# Shaping an antibody against a PqqD family protein

We began with an antibody Fv seated against its target, a PqqD family protein from Actinomycetes, mainly through the third loop of the heavy chain (HC), with the light chain (LC) alongside. Every structure and change in binding here came from a computational model, and none was measured.

The target: MTPDSVPVPRLDVRFRNIRGQVLIARGEDALELTEAAAFVFRRIDGTRTVRRIGEELAAEYGIGADEAVTDAGDVLTHLAEAGFIGVEAPSS

The starting design: VH: QVQLVQSGAEVKKPGASVKVSCKASGYTFTNLAIHWVRQAPGQGLEWMGRINPDDGEAKYAPRLQDRVTMTRDTSTSTVYMELSSLRSEDTAVYYCARERLALHQIEYWGQGTTVTVSS VL: DVVMTQSPLSLPVTLGQPASISCKSSQSLQDKFGYNYLNWFQQRPGQSPRRLIYEASNRASGVPDRFSGSGSGTDFTLKISRVEAEDVGVYYCMQDLEEPYTFGQGTRLEIK

Co-folded model of the target and the binder:
């Protein structure tokens, strides 16, 4: 994903918090998220860009904006490739 | 800008202990783990362990766990690595390194601290 | 512990020629989603290590595009398409699938 990409939530994904462990599930697939990855996941609303999510991550965790945008992009790419989120189709 | 600045070189005798410091700046110290990695002369890299600065919880490589202690001081944004019962094989450059936030991959390195153990 | 084995350990290269370094792990570094927990680091003479590649094939920020990583599972390769004088140093693979993290022995790249 690029900083201008817009991740999209999937309706068939469930979010669970079990004793401080954050899990997301889709059918039989489950993925444990780190605290920061869970923060990124919770910011997905189909309107926020990767850049905006990264800026929110930077403010929450006190890291530089460029670092945070890269971190958010990599997390979101992982989630999309694992099938837990969608990405808005680029215009052609 | 992320910086990890380590304490200066040390010369120690066998059986002594050494405590190396790593001062972090450019980010919120408590939010990201710090790893320690060492490199003996002419040899490769060895992971020693990591510390979570928020609660001080540490994990150590099994080979070293009986001799290594990692601590932090949140008021000075500094982590420490202490290695006891030093031997000549502990002569190395010791690095601290910060992980990236969400993926926990080692990314930012300190300048290294040379520790020499000789009789 | 996961054993990481690099080859070659010494790599003399003519300026402008390609270079290739192999890294093999004693167990798969790939998770069920296909991610490979394999990193490449460069250490120039007298300097700290620098991350070149993460997750087997992603270039870290600021790393020139002449560096590329490939492979999956247990077999990984770092390539330099055209070696430059500044590329002299030692290259390490590292697995971060499980603690303790472990490194390959290193490959010393030299200009002949």
């Amino acid at each position: 994903m690029t900083p201008d990409s817009v991740p999209v939530p999937r309706l068939d994904v469930r979010f669970r918090n079990i004793r401080g462990q954050v899990l997301i599930a889709r059918g039989e697939d489950a993925l444990e998220l780190t605290e920061a990855a869970a923060f990124v996941f919770r910011r997905i609303d189909g309107t926020r860009t990767v850049r905006r999510i990264g800026e929110e991550l930077a403010a929450e965790y006190g890291i530089g904006a460029d670092e945070a945008v890269t971190d958010a992009g990599d997390v979101l790419t992982h989630l999309a490739e694992a099938g837990f989120i969608g990405v808005e189709a680029p215009s052609s | 800008q992320v910086q990890l600045v380590q304490s200066g070189a040390e010369v120690k005798k066998p059986g002594a202990s050494v405590k190396v410091s790593c001062k972090a700046s450019g980010y919120t110290f408590t939010n990201l783990a710090i790893h320690w990695v060492r490199q003996a002369p002419g040899q490769g890299l060895e992971w020693m362990g990591r510390i979570n600065p928020d609660d001080g919880e540490a994990k150590y490589a099994p080979r070293l766990q009986d001799r290594v202690t990692m601590t932090r001081d949140t008021s000075t944004s500094t982590v420490y690595m202490e290695l006891s019962s030093l031997r000549s094989e502990d002569t190395a450059v010791y690095y601290c390194a910060r992980e990236r936030l969400a993926l926990h991959q080692i990314e930012y390195w300190g300048q290294g601290t040379t520790v020499t153990v000789s009789s | 512990d996961v054993v990481m084995t690099q080859s070659p350990l010494s790599l003399p290269v003519t300026l402008g020629q390609p270079a290739s370094i192999s890294c093999k792990s004693s167990q798969s570094l790939q998770d069920k989603f296909g991610y490979n927990y394999l990193n490449w680091f460069q250490q120039r003479p007298g300097q700290s290590p620098r991350r070149l590649i993460y997750e087997a094939s992603n270039r870290a920020s600021g790393v020139p595009d002449r560096f590329s990583g490939s492979g999956s599972g247990t077999d990984f390769t770092l390539k330099i398409s055209r070696v430059e004088a500044e590329d002299v140093g030692v290259y390490y693979c590292m697995q971060d699938l499980e603690e303790p993290y472990t490194f390959g022995q290193g490959t010393r790249l030299e200009i002949k």

Numbering runs sequentially along each chain. In CDR-H3, HC R98 and R100 formed salt bridges with an acidic target helix carrying E67, D71 and D74. CDR-H1 lay against target Y61 and G62, while the LC reached target L31, H78 and F84.

## 1. HC L103F

Let's start in CDR-H3, where L103 rested on target D74, V75 and H78. By the model's reckoning, the L103F variant was a stronger binder, and it became the working design. Phenylalanine touched the same residues, so its broader ring probably covered that stretch of helix more fully.

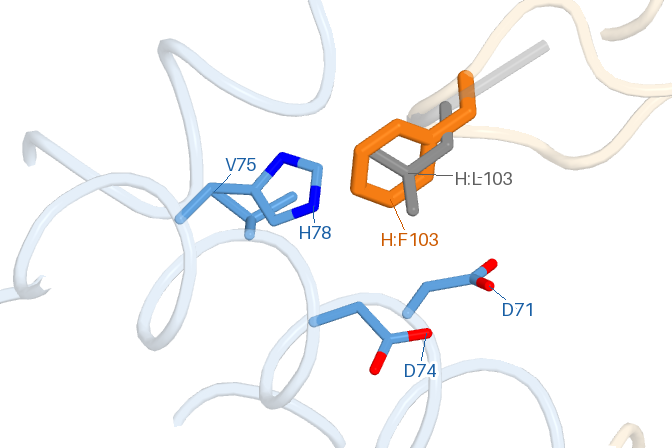
HC L103F beside target D74, V75 and H78, with the old side chain gray, the new one orange and target residues blue. These views use one predicted model apiece and draw its polar contacts as dashes; the text goes by what most predictions agree on, which may be fewer bonds.

## 2. HC Y27T

In CDR-H1, Y27 leaned on target I63. The takeaway for Y27T was that predicted binding deteriorated, so tyrosine stayed. Threonine only grazed target G62, I63 and G64, the pose shifted, and HC N31 lost its packing against target Y61. The ring may have braced this edge of the interface.

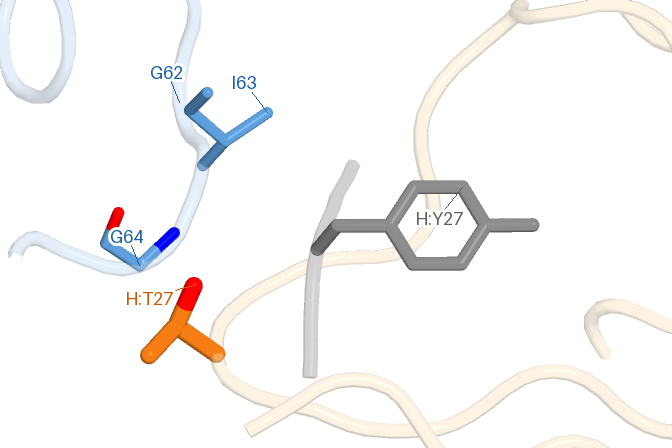
HC Y27T near target G62, I63 and G64, with the old binder laid onto the new pose.

## 3. LC Y35F

Over in CDR-L1, Y35 lay against target H78 and hydrogen-bonded to its backbone. Adding Y35F was expected to make binding tighter, and it was carried forward. The hydrogen bond went with the hydroxyl, but the ring now met target H78, E81 and A82. Apparently, packing was worth more here than that bond.

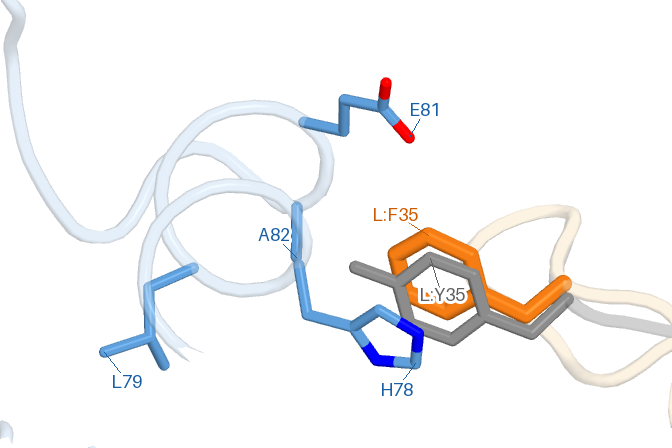
LC Y35F beside target H78, E81 and A82.

## 4. HC I34M

I34, in CDR-H1, had no lasting contact with the target. Against the working design, I34M was predicted to leave binding about unchanged, and it was set aside. Methionine made no steady contact either, which probably explains why.

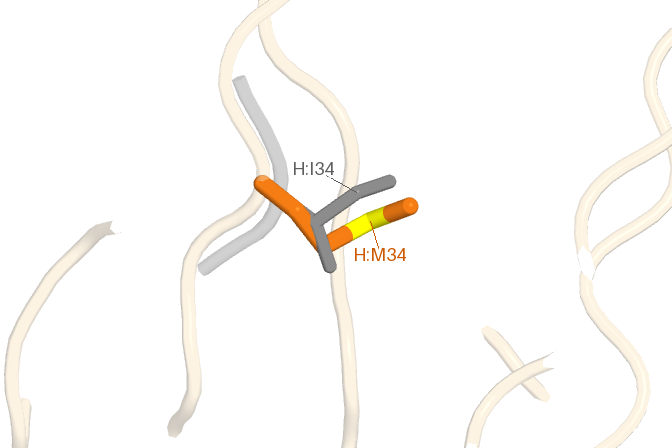
HC I34M, with no target residue close enough to draw.

## 5. HC A102S

Back in CDR-H3, the backbone of A102 hydrogen-bonded to target T34. Once A102S was introduced, the modelled interaction persisted much as before, and the working design kept alanine. Serine held that bond, touched target A37, and bonded to target D71 through both backbone and side chain. Perhaps those bonds only repaid the cost of taking polar groups out of water.

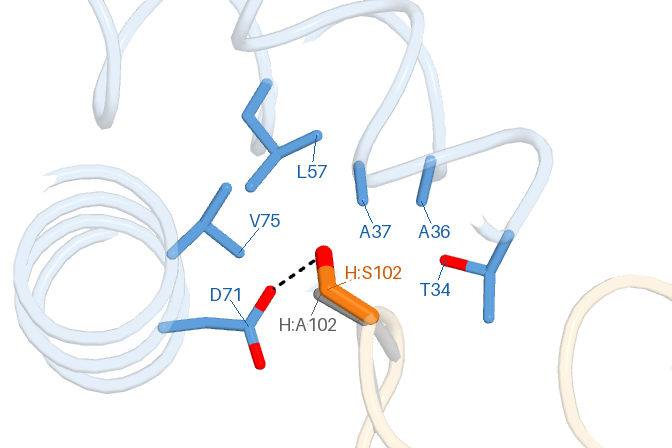
HC A102S among target T34, A37 and D71.

## 6. HC N52D + A102S + E107M

N52, in CDR-H2, had no steady target contact. In CDR-H3, A102 bonded to target T34, and E107 sat near another negative charge, target E67. The model judged this variant a stronger binder, and all three substitutions joined the working design.

HC D52 found no stable partner, S102 again bonded to target D71, and M107 packed against target E67 in place of HC Y108. Relief of charge repulsion is a plausible reason, since serine alone had changed little, but we can't credit any one substitution.

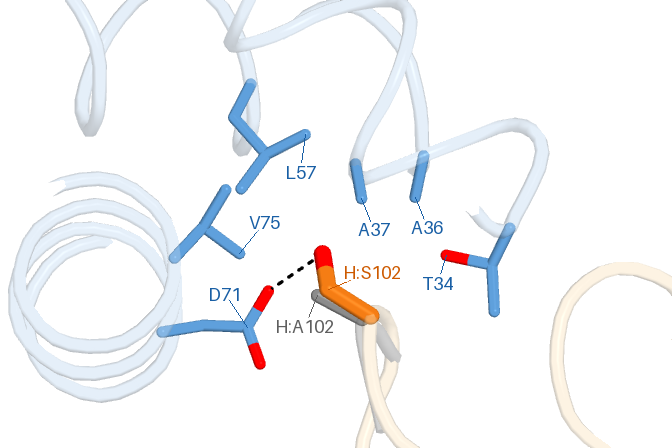
HC A102S with target T34, A37 and D71.

## 7. HC S102V

S102 was hydrogen-bonded to target T34 and D71 and touched A37. With S102V, computed binding deteriorated, so serine remained. Valine kept the backbone bond to target T34 and pressed against A36, D71 and V75, but lost the bonds to D71. A branched, nonpolar group was probably an awkward neighbor for that carboxylate.

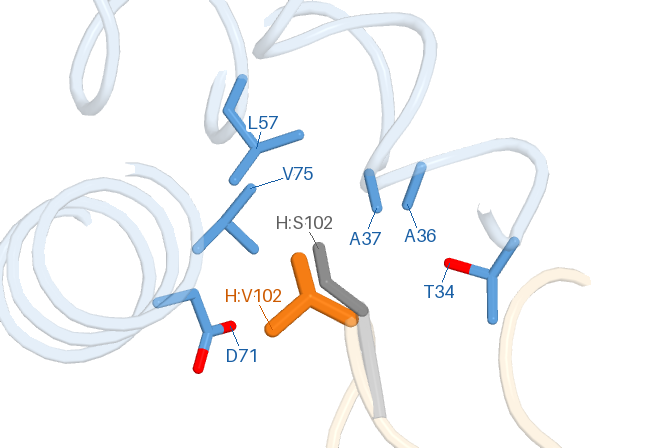
HC S102V among target T34, A36, D71 and V75.

## 8. HC L32H

In CDR-H1, L32 just brushed target I63. Adding L32H was expected to make little difference to binding, and it was not kept. Histidine did settle against target I63, and HC T28 gained a hydrogen bond to the backbone of target Y61. Notice that extra contacts were no guide to the outcome here.

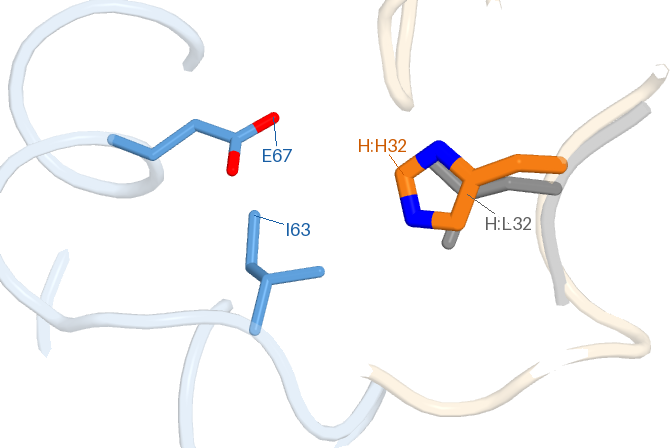
HC L32H near target I63 and E67.

## 9. LC F33W

F33, in CDR-L1, covered a largely nonpolar patch formed by target D29, L31, A82 and F84. F33W was predicted to leave the antibody about as good a binder, and phenylalanine stayed. Tryptophan reached the same residues, suggesting that the smaller ring already covered what was available.

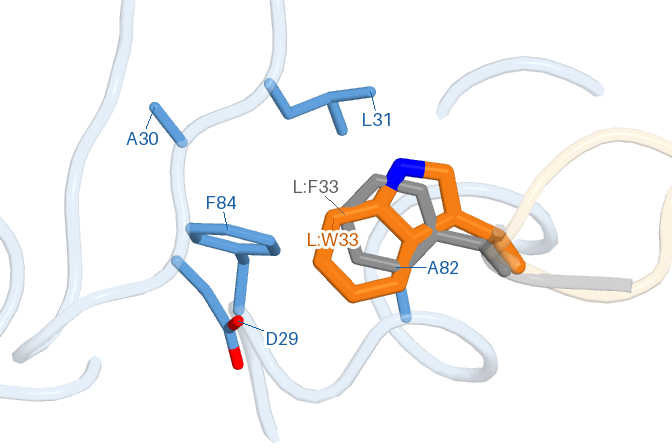
LC F33W against target D29, L31, A82 and F84.

## 10. HC F103L

F103 lay across target D74, V75 and H78. Once leucine was put back, the modelled interaction weakened, and the substitution was dropped. Leucine held on to target H78 alone. This mirrored the first trial and supported the idea that this helix face suits a broad ring.

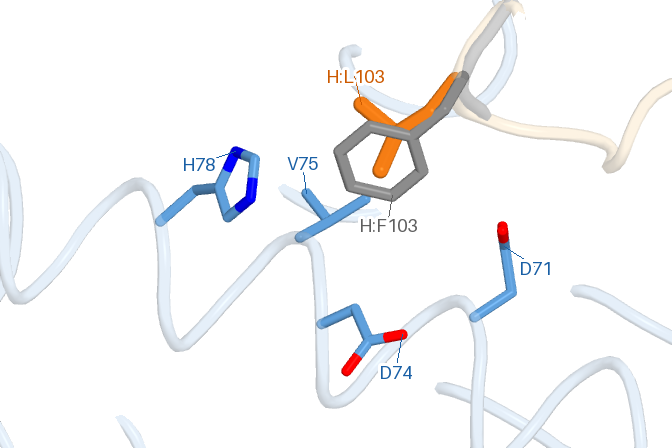
HC F103L beside target D74, V75 and H78.

## 11. HC L101V

L101, in CDR-H3, nestled among target A36, L57, Y61 and I63. By the model's reckoning, L101V bound about as well as the working design, which retained leucine. The shorter valine gave up target A36 and L57 but touched D71, as HC F103 now did too. Those gains may have offset the losses.

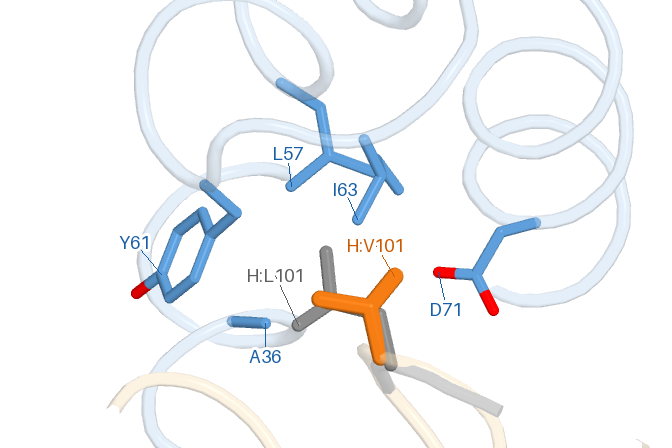
HC L101V among target A36, L57, Y61, I63 and D71.

## 12. HC R100K + S102G + Y108H

All three sat in CDR-H3: R100 bridged to target D71 and D74, S102 bonded to target T34 and D71, and Y108 skimmed target E67. The takeaway was that predicted binding deteriorated sharply, and the set was discarded.

HC K100 kept both salt bridges and H108 hydrogen-bonded to target E67, but G102 held only the bond to target T34. Hydrogen bonds from CDR-H1 rearranged, and HC D54 came near the like charge of target E35. Glycine may have loosened the loop, though this trial couldn't separate the causes.

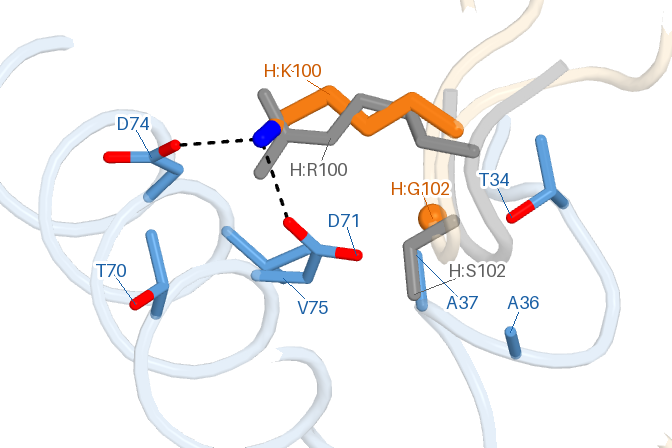
HC R100K + S102G near target T34, D71 and D74.

## 13. HC R100I + LC F33L + LC F35Y

HC R100 paired with target D71 and D74, LC F33 covered the patch around target L31, and LC F35 rested on target H78 and E81. Adding these substitutions was expected to make binding far weaker, and none was kept.

Isoleucine lost both salt bridges, and leucine reached only target L31. Tyrosine hydrogen-bonded to target H78 and E81, though it had been the less favored residue in trial 3. Lost charge pairing and thinner packing probably both contributed.

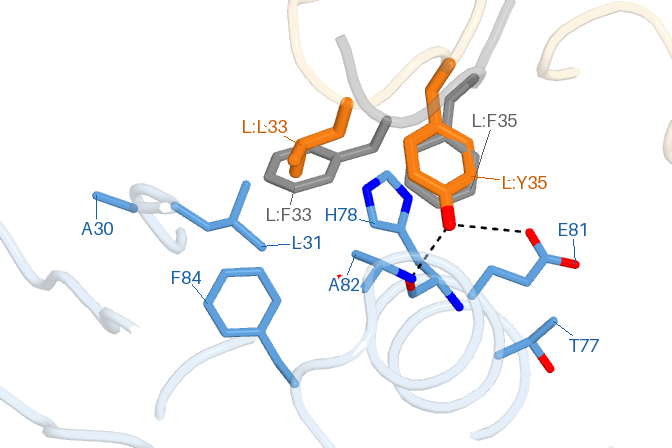
LC F33L + F35Y beside target L31, H78, E81 and F84.

## 14. HC S102Y

We return to S102, bonded between target T34 and D71. Against the working design, S102Y was predicted to give a far poorer binder, and it was rejected. Tyrosine lost those bonds and reached over to target V75 and H78, hydrogen-bonding to the latter. Meanwhile HC F103 came off target D74 and V75, and HC H104 left target T34. The bulky ring seemingly crowded out its own neighbors.

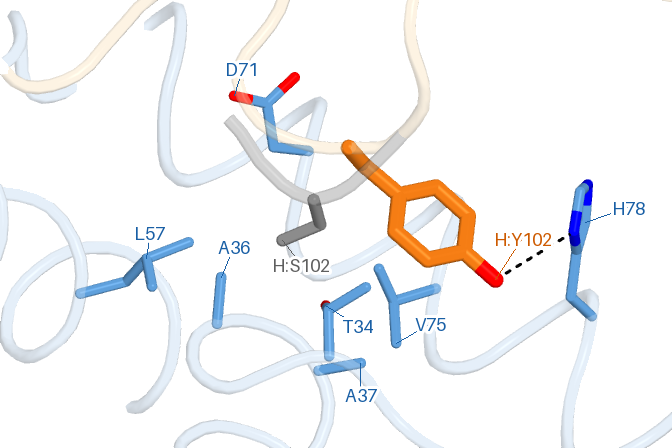
HC S102Y among target T34, D71, V75 and H78.

## 15. HC M107A

M107 lay against target E67. Once M107A was introduced, the computed interaction held roughly steady, and methionine stayed. Alanine made no lasting contact, while HC Y108 returned to target E67 and HC F103 touched target D71. So methionine's packing looked dispensable, and the absence of a negative charge may have mattered more.

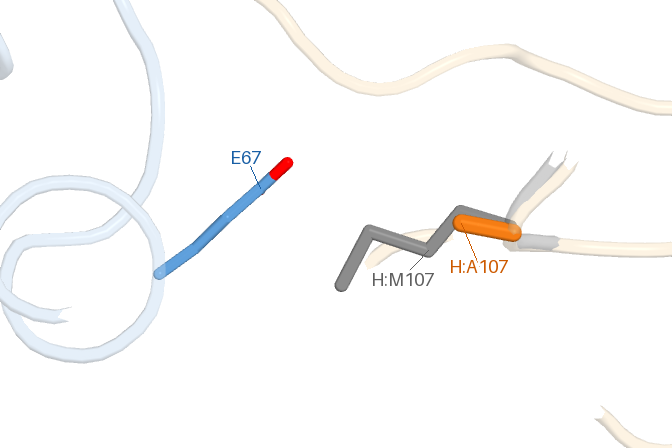
HC M107A near target E67.

## 16. HC S102A + F103L + M107E

S102 bonded to target T34 and D71, F103 spanned target D74, V75 and H78, and M107 touched target E67. With all three returned to their starting residues, the model saw a weaker binder, and the working design stood.

Alanine lost the bonds to target D71, leucine touched only target V75, and glutamate sat near the acids of target E67 and D71. F103L had been unfavorable by itself, and repulsion may have added to the cost.

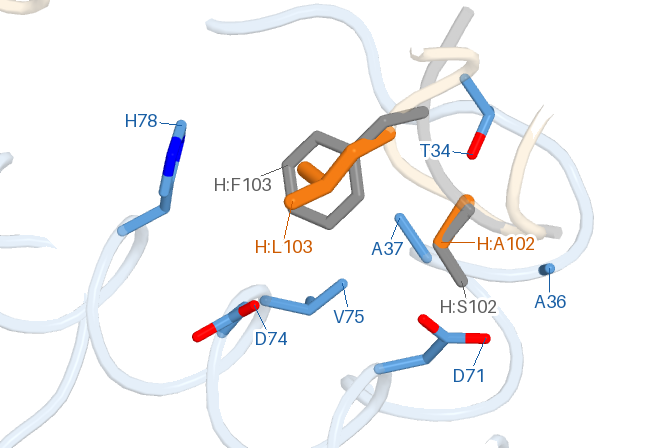
HC S102A + F103L among target T34, D71, V75 and H78.

## What this target wants from a binder

The best design overall came from trial 6. It carried HC N52D + A102S + L103F + E107M with LC Y35F, and was predicted to bind far better than the start, through a confidently modelled interface.

Its sequence: VH: QVQLVQSGAEVKKPGASVKVSCKASGYTFTNLAIHWVRQAPGQGLEWMGRIDPDDGEAKYAPRLQDRVTMTRDTSTSTVYMELSSLRSEDTAVYYCARERLSFHQIMYWGQGTTVTVSS VL: DVVMTQSPLSLPVTLGQPASISCKSSQSLQDKFGFNYLNWFQQRPGQSPRRLIYEASNRASGVPDRFSGSGSGTDFTLKISRVEAEDVGVYYCMQDLEEPYTFGQGTRLEIK

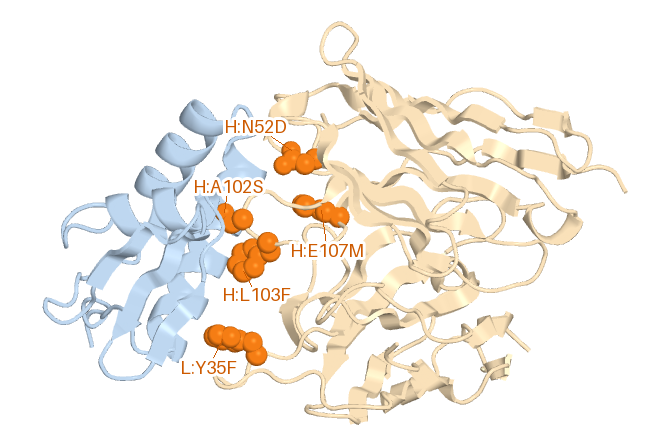
The whole final complex, with the target pale blue, the binder pale orange and side chains that differ from the start as orange spheres.

So what should we take away? The predictions favored phenylalanine at HC 103 and LC 35, both against target H78, and tyrosine over threonine at HC 27. They accepted either phenylalanine or tryptophan at LC 33, and either leucine or valine at HC 101.

Along the target's acidic helix, the favored design kept arginine at HC 98 and 100, although the first was never varied and the second changed only alongside other substitutions. At HC 107, neutral methionine and alanine served about equally. HC 102 called for a small side chain, serine or alanine, with its backbone bonded to target T34.

The predictions argued against branching or bulk at HC 102 and against giving up the ring at HC 103. Less directly, they discouraged glycine at HC 102, a smaller side chain at LC 33, losing the positive charge at HC 100, and placing an acid at HC 107, opposite the target's own.